# Reviewing a nanobody against a Halomicroarcula DUF7344 protein

The starting design was a 126-residue nanobody (VHH) set against a mostly helical surface of a DUF7344 domain-containing protein from Halomicroarcula. The target sequence may represent a single domain of that protein. All structures were computed, as was every verdict on whether a mutation strengthened, weakened or maintained binding; nothing was measured.

Target sequence: MSNTTTVRSDGWGELAHLSANERYRLLASDRRRVLLDALKETTVPTALASLATEVAAREEGVDAGDDEAVERVAVTLHHNHLPRMEDADLLRYDATTNCVVAESVSME

Starting nanobody: QVQLQESGGGLVAAGGSLRLSCAASGNTFGIINRGWYRQAPGKERELVASISSRGRTDYADSVKGRFTISRDNAKNTVYLAMASLKPEDTAVYYCAAVERISPSPRFSDLKLKSYWGQGTQVTVSS

Co-folded model of the target and the binder:
């Protein structure tokens, strides 16, 4: 049962330190929005593989049972989305170990 | 180790076409994805197109129908054919490759290593 289904549907409190334009650009990606939601339900450290699996399971049109499809998701997280979120101070991503090692998106 | 070299950038009029090439050298055995990213001044790098080792392609919505990624395995080269170019396509285009360096075939052990070219400028004049 979803609790308070409208909570956070129009707000991203973890993005409050960003300007409106920065927030708009960050949230323009459907995949990045899915990733933000997935991070709220994980604890650090968490591996890229786990995040890619979770994102794939949540995305319409992605077969999460297809390893190649999930690998493609993982590539975009590694090259694009995680570095962008790190630049926005939402997390710390260790690209050498492929791990998110700190995050601010799962707090309060 | 994999080295990537882009070529084919330049100045082109709006509505024109360009073809970018990305030659890979070194041991490409474990490469699972090749692609093109671009970065315009004042903007963040974005995916343009990618192709998996099995030939599956992905495109950014802004380039669908205008750009085509392809590969020539004999030459170890990936191409980006760009048609109907617009001024907003102006950017430095980077070729990328992703190697799976995982210790096992299990997906939970997935480890990725990235390789990037130095970039090639594409400028579309109005």
């Amino acid at each position: 049962m979803s609790n308070t289904t409208t909570v956070r549907s129009d707000g991203w409190g973890e993005l409050a330190h960003l300007s409106a334009n920065e927030r708009y650009r960050l949230l323009a990606s459907d995949r990045r929005r899915v990733l933000l939601d997935a991070l709220k339900e994980t604890t650090v450290p968490t591996a890229l593989a786990s995040l890619a699996t979770e994102v794939a399971a949540r995305e319409e049109g992605v077969d999460a049972g297809d390893d190649e499809a999930v690998e493609r998701v993982a590539v975009t997280l590694h090259h694009n989305h995680l570095p962008r979120m790190e630049d926005a101070d939402l997390l710390r991503y260790d690209a050498t170990t492929n791990c998110v090692v700190a995050e601010s998106v799962s707090m309060e | 180790q994999v080295q990537l070299q882009e070529s084919g950038g330049g100045l082109v009029a709006a509505g024109g076409s360009l073809r970018l090439s990305c030659a890979a050298s070194g041991n490409t055995f474990g490469i699972i994805n090749r692609g093109w990213y671009r970065q315009a001044p004042g903007k963040e790098r974005e995916l343009v197109a990618s192709i998996s080792s099995r030939g599956r392609t992905d495109y950014a919505d802004s380039v669908k129908g205008r750009f085509t990624i392809s590969r020539d395995n004999a030459k170890n080269t990936v191409y980006l054919a760009m048609a109907s170019l617009k001024p907003e396509d102006t950017a430095v285009y980077y070729c990328a490759a992703v190697e799976r360096i995982s210790p096992s075939p299990r997906f939970s052990d997935l480890k990725l290593k990235s390789y990037w070219g130095q970039g090639t400028q594409v400028t579309v004049s109005s």

Residues are numbered sequentially along each chain, without an antibody numbering scheme.

The nanobody's CDR3 lay along the target helix bearing Glu71, Val75, His78 and His79, and also reached Leu48, Ala49 and Asn98. CDR1 rested on the same helix, while CDR2 formed salt bridges with the target's Glu68 and Arg72. From the framework, Tyr37 and Trp116 met the target's His79, and Glu44 paired with its Arg84.

A script chose the mutations, all in the nanobody. Each trial was built on, and compared with, the best design so far.

## 1. Arg100His

Arg100 in CDR3 formed a salt bridge with the target's Glu71. With histidine there, predicted affinity decreased sharply, and the complex could not be modelled reliably. Histidine is shorter and mostly uncharged, so it probably could not sustain the ion pair.

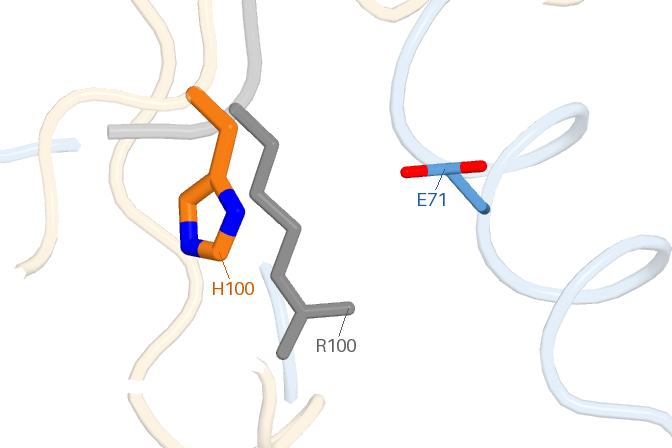
Arg100His beside Glu71, with the old side chain gray, the new one orange and target residues blue. Throughout, dashed lines are the polar contacts of just the one model drawn; only those that persist from model to model count as bonds in the text.

## 2. Phe107Leu + Leu110Arg

In CDR3, Phe107 lay against the target's Ala49, Val70 and Glu71, while Leu110 grazed Ala49, Glu71, Ala74 and Asn98. The pair brought a large decrease in predicted affinity and left the binding geometry uncertain. Removing a ring and adding a charge could each have disturbed this largely nonpolar patch.

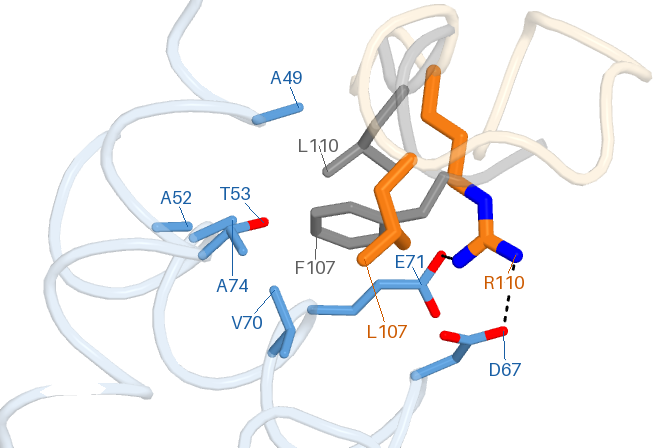
Phe107Leu + Leu110Arg near the target's Ala49, Val70, Glu71 and Ala74.

## 3. Ser114Lys

Ser114 in CDR3 hydrogen-bonded to the target's His78 and His79 and nestled against the latter. Predicted affinity decreased steeply with lysine, and no dependable arrangement emerged. A long, charged chain probably did not fit where the small hydroxyl had.

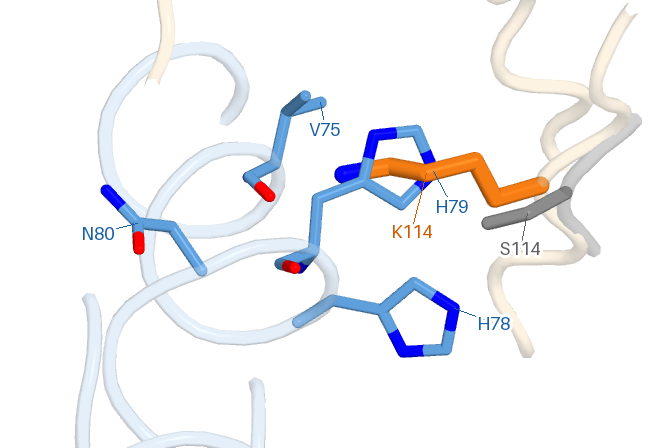
Ser114Lys, overlaid on the earlier design's pose, near the target's His78 and His79.

## 4. Asn33Asp

Asn33 in CDR1 rested on the target's Val75. Aspartate increased predicted affinity and was carried forward. It touched the same valine, so the contacts did not explain the gain. Attraction to the target's nearby Arg72 was conceivable, but no salt bridge appeared.

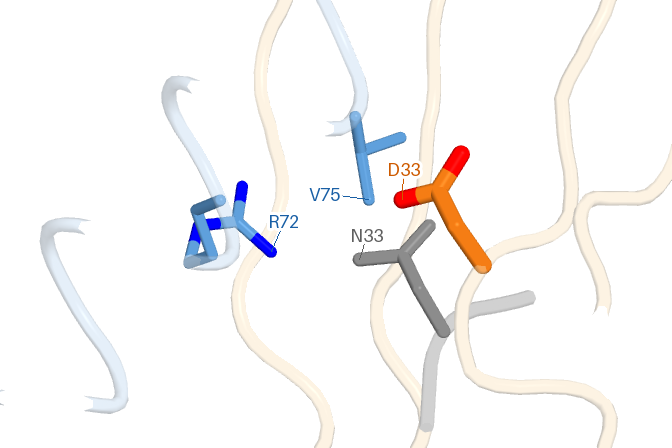
Asn33Asp beside the target's Arg72 and Val75.

## 5. Arg56Gln + Ala96Arg

Arg56 in CDR2 leaned on the target's Arg72, bringing two positive charges together, and Ala96 in CDR3 only brushed the target's His79. Together, the mutations decreased predicted affinity. Gln56 hydrogen-bonded to Arg72, and Arg96 both touched and hydrogen-bonded to His79. Burying a bulky charge at 96 may have cost more than these bonds returned, though neither mutation was tested alone.

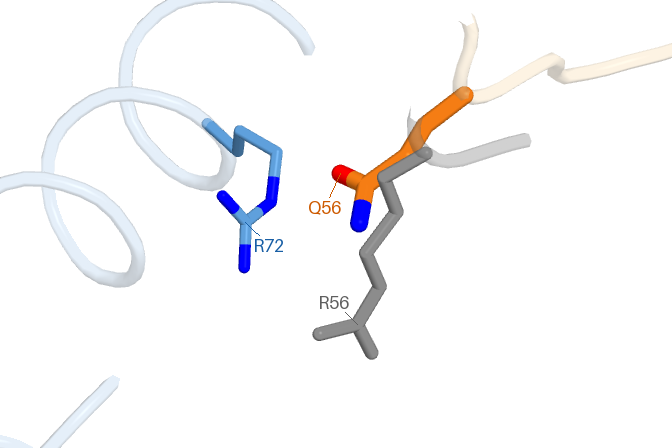
Arg56Gln next to the target's Arg72.

## 6. Ser114Leu

Ser114 now hydrogen-bonded to the target's His78 and sat against His79. Leucine caused a large decrease in predicted affinity, with no trustworthy model of the complex. Since an uncharged replacement had also fared badly, excess bulk or the missing hydroxyl seemed the likely cause.

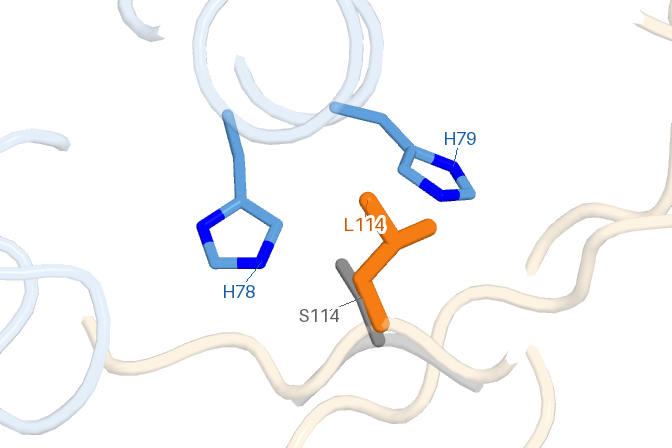
Ser114Leu, overlaid on the earlier design's pose, beside the target's His78 and His79.

## 7. Arg56Tyr + Phe107Ile

Arg56 still faced the like charge of the target's Arg72, and Phe107 covered its Ala49, Val70 and Glu71. Predicted affinity increased, and both mutations were kept. Tyr56 lay against Arg72, while Ile107 exchanged the Ala49 contact for one with the target's Asp67. The nanobody's Lys111 also gained a hydrogen bond to the target backbone at Thr97. Relief of charge repulsion and a better fit at 107 were both plausible, and the credit could not be divided.

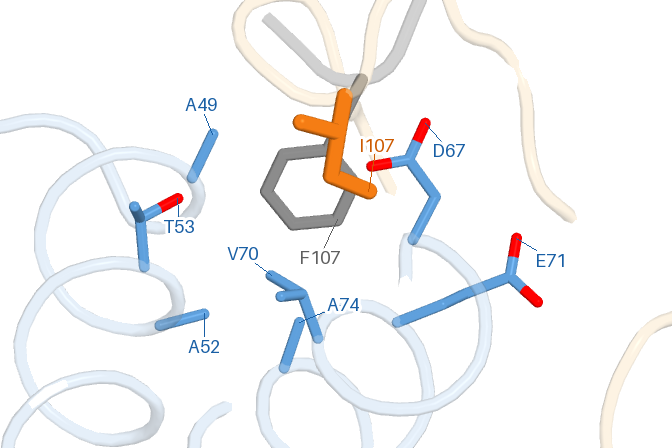
Phe107Ile among the target's Ala49, Asp67, Val70 and Glu71.

## 8. Ile107Leu

Ile107 touched the target's Asp67, Val70 and Glu71. Its isomer leucine decreased predicted affinity. Leu107 retained Asp67 and Val70 but lost Glu71, and new contacts from the nanobody's Ala96, Lys111 and Leu112 did not compensate. Isoleucine's branch near the backbone may have suited the surface or the loop's shape better.

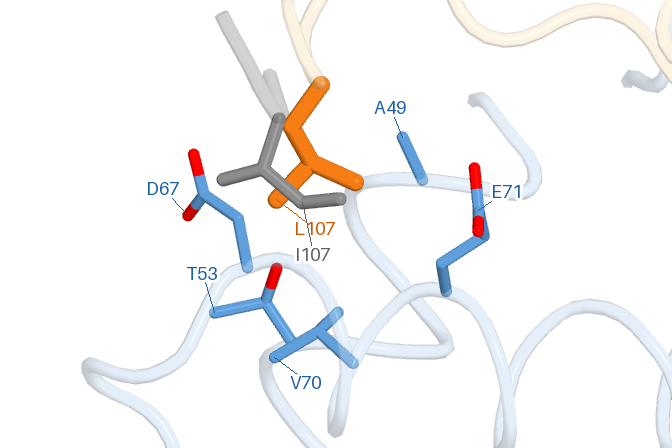
Ile107Leu near the target's Asp67, Val70 and Glu71.

## 9. Ala97Glu

Ala97, at the base of CDR3, made only glancing contact with the target's His79. A large decrease in predicted affinity followed, and the nanobody could not be placed with confidence. This position commonly points into a nanobody's fold, so glutamate may have disrupted the loop's support.

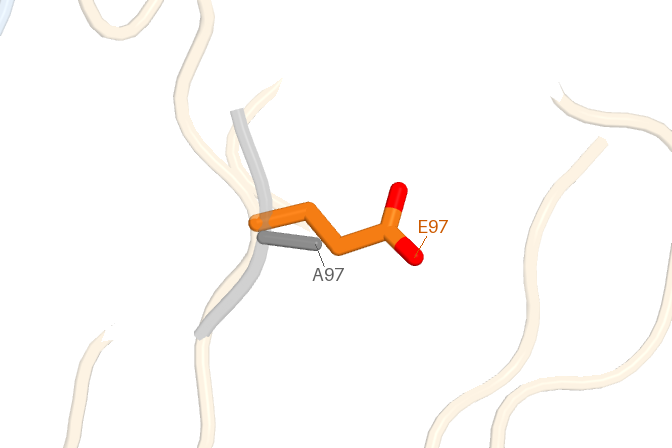
Ala97Glu, overlaid on the earlier design's pose, with no target residue close enough to draw.

## 10. Ser108Asn

Ser108 in CDR3 skimmed the target's Ala49. Asparagine left predicted affinity about the same and was not kept. Its contact was just as faint, suggesting a peripheral position.

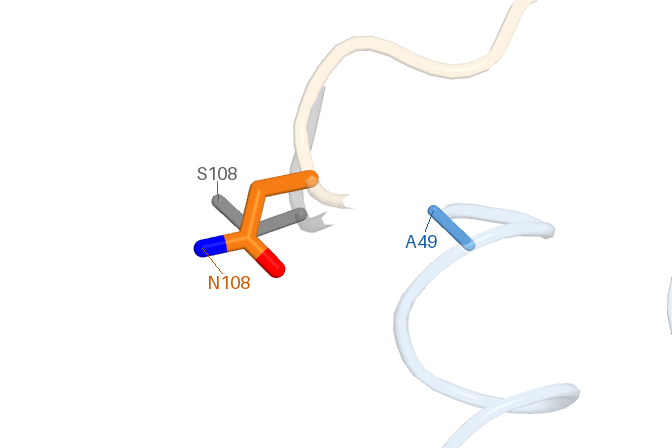
Ser108Asn near the target's Ala49.

## 11. Leu110Met

Leu110 by now rested on the target's Glu71. Predicted affinity was essentially unchanged with methionine, so leucine stayed. Met110 reached the target's Ala49 and Ala74 as well, but ordering its flexible chain may have offset the wider contact.

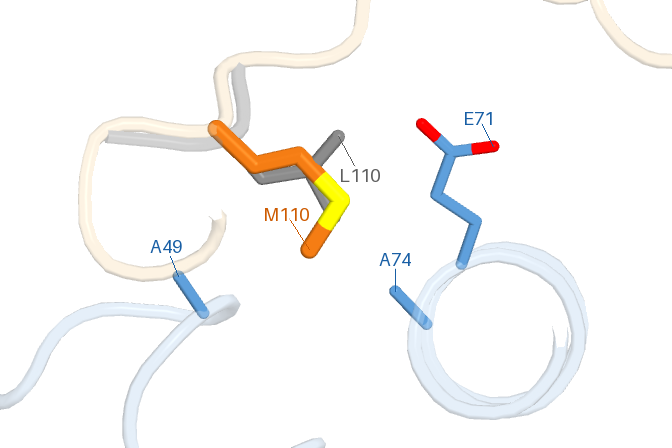
Leu110Met among the target's Ala49, Glu71 and Ala74.

## 12. Arg100Tyr

Arg100 still held its salt bridge to the target's Glu71. Tyrosine decreased predicted affinity greatly. The ring lay against Glu71, and the nanobody's Leu110 picked up the target's Leu48 and Ala74, but the ion pair was gone. Together with the histidine result, this suggested that the position needed a positive charge with long reach.

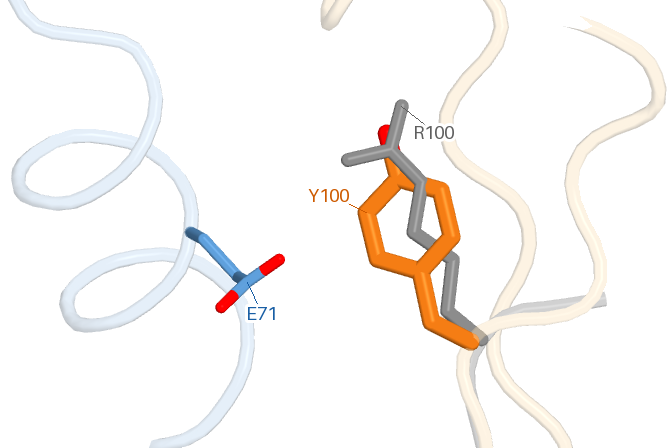
Arg100Tyr beside the target's Glu71.

## 13. Leu110Phe

Leu110's main contact remained the target's Glu71. With phenylalanine, predicted affinity increased, giving a new best design so far. Phe110 settled on the target's Ala49, Val70 and Ala74, although the nanobody's Val98 lost contact with His79 and its Ile107 with Glu71. A broad, rigid ring probably covered these small nonpolar side chains better than leucine or methionine had.

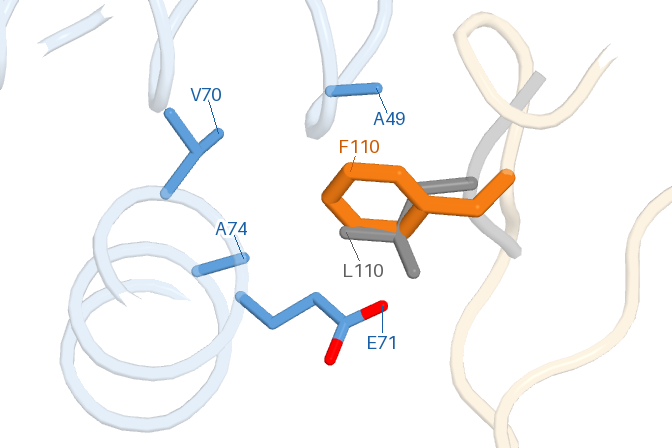
Leu110Phe among the target's Ala49, Val70, Glu71 and Ala74.

## 14. Ser102Thr + Ser114Thr

Ser102 in CDR3 had no lasting contact with the target, whereas Ser114 hydrogen-bonded to both His78 and His79. The double mutation decreased predicted affinity substantially. Thr102 stayed clear of the target, and Thr114 kept its hold on His79 but lost the bond to His78. That loss was a plausible contributor, though this trial could not separate the mutations.

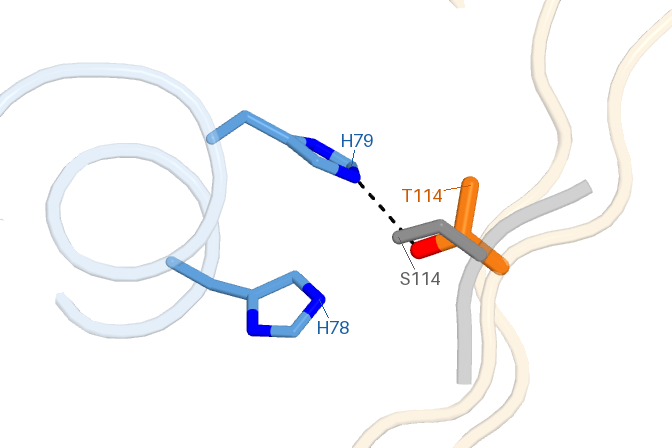
Ser114Thr beside the target's His78 and His79.

## 15. Ser114Thr

Here only Ser114, partner to the target's His78 and His79, was changed. Predicted affinity decreased, though less than with the pair. Thr114 again touched and hydrogen-bonded to His79 without bonding to His78, perhaps because its extra methyl group turned the hydroxyl. The comparison implied that Ser102Thr had added a cost of its own, which the contacts did not explain.

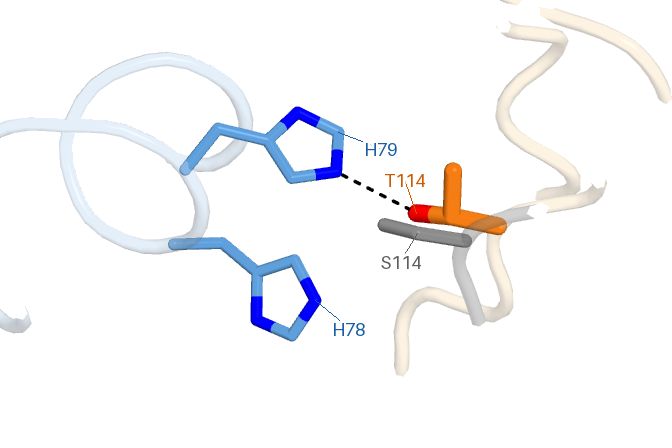
Ser114Thr as a single mutation, near the target's His78 and His79.

## 16. Arg54Lys + Ser114Asp

Arg54 in CDR2 lay against the target's Glu68 in a salt bridge, and Ser114 bridged the two target histidines. The outcome was a large decrease in predicted affinity. Lys54 touched Glu68 without the salt bridge. Asp114 kept both hydrogen bonds but leaned on His78 instead of His79, and the nanobody's Lys111 gained contact with the target's Asn98. Either the lost ion pair or a partly buried carboxylate could have been responsible.

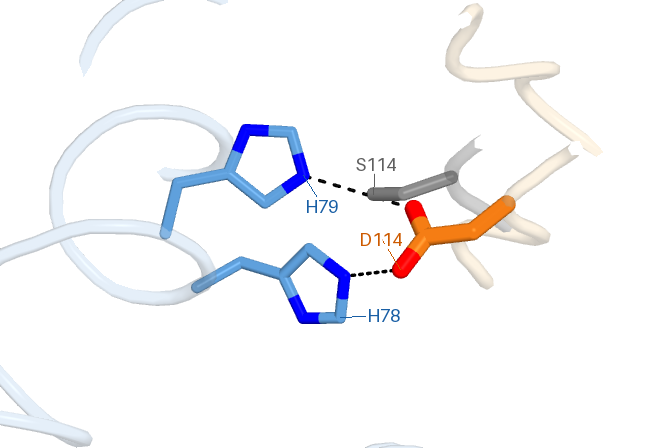
Ser114Asp beside the target's His78 and His79.

## 17. Asp33Tyr

Asp33 sat on the target's Val75. Tyrosine made little difference to predicted affinity, and aspartate was retained. Tyr33 touched the same valine, while the nanobody's Arg54 gained a salt bridge to the target's Asp66. Because a neutral ring did about as well, negative charge did not appear necessary at 33.

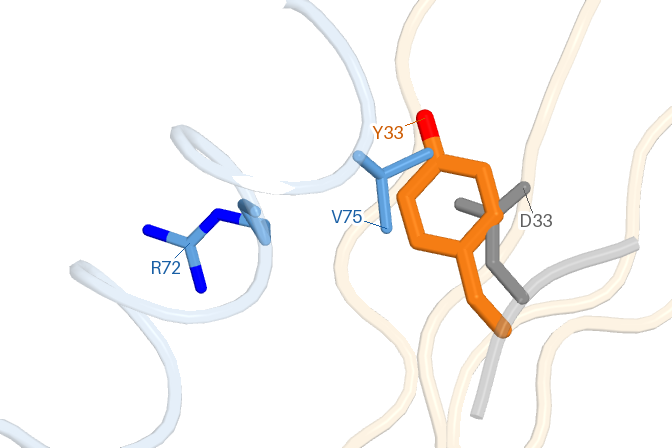
Asp33Tyr near the target's Arg72 and Val75.

## 18. Arg54Gly

Arg54 formed its salt bridge with the target's Glu68. Predicted affinity held roughly steady with glycine, and the mutation was not adopted. Gly54 made no stable target contact, so the bridge probably contributed little, as is common for exposed ion pairs. This made Asp114 the likelier source of the decrease in trial 16.

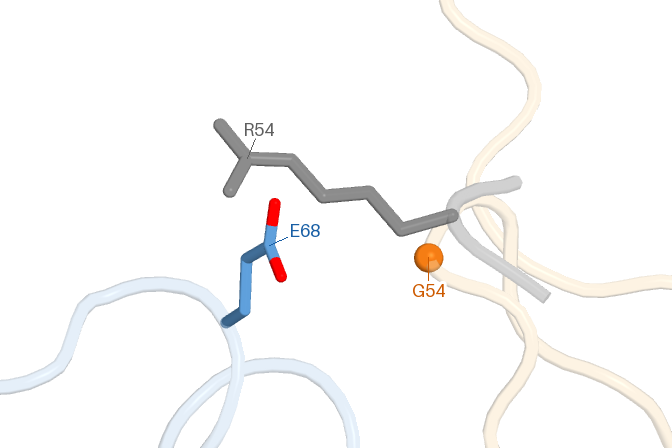
Arg54Gly near the target's Glu68.

## 19. Gly30Asn

Gly30 in CDR1 had no persistent contact with the target. Asparagine produced no clear change in predicted affinity, so glycine remained. Asn30 likewise stayed off the target, consistent with a position outside the interface.

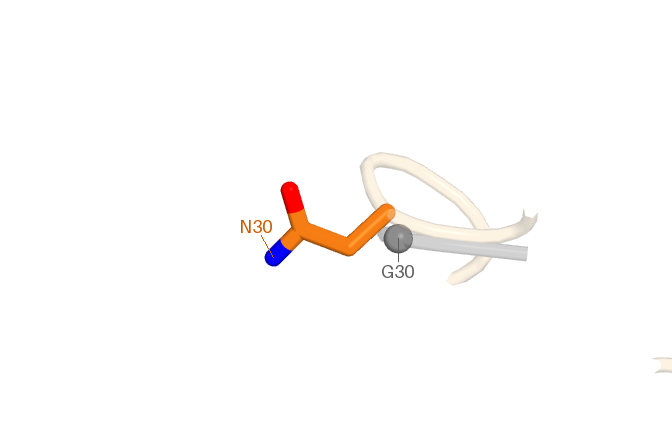
Gly30Asn, with no target residue close enough to draw.

## The final design and what the target favors

The best design overall came from trial 13 and carried Asn33Asp + Arg56Tyr + Phe107Ile + Leu110Phe. Its predicted affinity was far higher than the starting design's, and its interface was modelled with confidence.

Final nanobody: QVQLQESGGGLVAAGGSLRLSCAASGNTFGIIDRGWYRQAPGKERELVASISSRGYTDYADSVKGRFTISRDNAKNTVYLAMASLKPEDTAVYYCAAVERISPSPRISDFKLKSYWGQGTQVTVSS

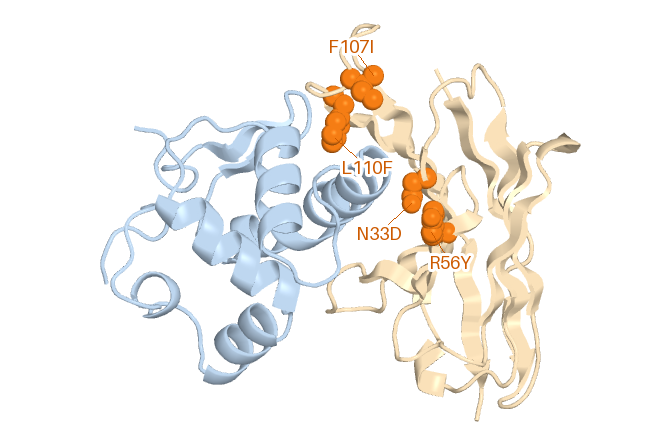
The final complex, with the target pale blue, the nanobody pale orange and side chains that differ from the start as orange spheres.

The predictions favored three features in CDR3: arginine at 100 to pair with the target's Glu71, a small, neutral serine at 114 to bond with His78 and His79, and phenylalanine at 110 to cover Ala49, Val70 and Ala74. Isoleucine was preferred to leucine at 107, and arrived together with Tyr56, an uncharged ring against the target's Arg72. At 33, aspartate improved on asparagine, and tyrosine served about equally well.

Other nanobody contacts went untested. Leu112 lay against the target's Leu48, Ala74, Val75 and His78, with a backbone hydrogen bond to Asn98. Ile32 met Glu71, Val98 met Val75, Tyr37 and Trp116 flanked His79, and Glu44 paired with Arg84, although close to the like charge of Asp87.

Nanobody positions 30, 54 and 108 tolerated the single mutations tried. The predictions argued against losing the charge at 100, adding bulk or charge at 114, and placing glutamate at 97. Arginine at 96 or 110 and threonine at 102 were also suspect, though each was tested only alongside another mutation.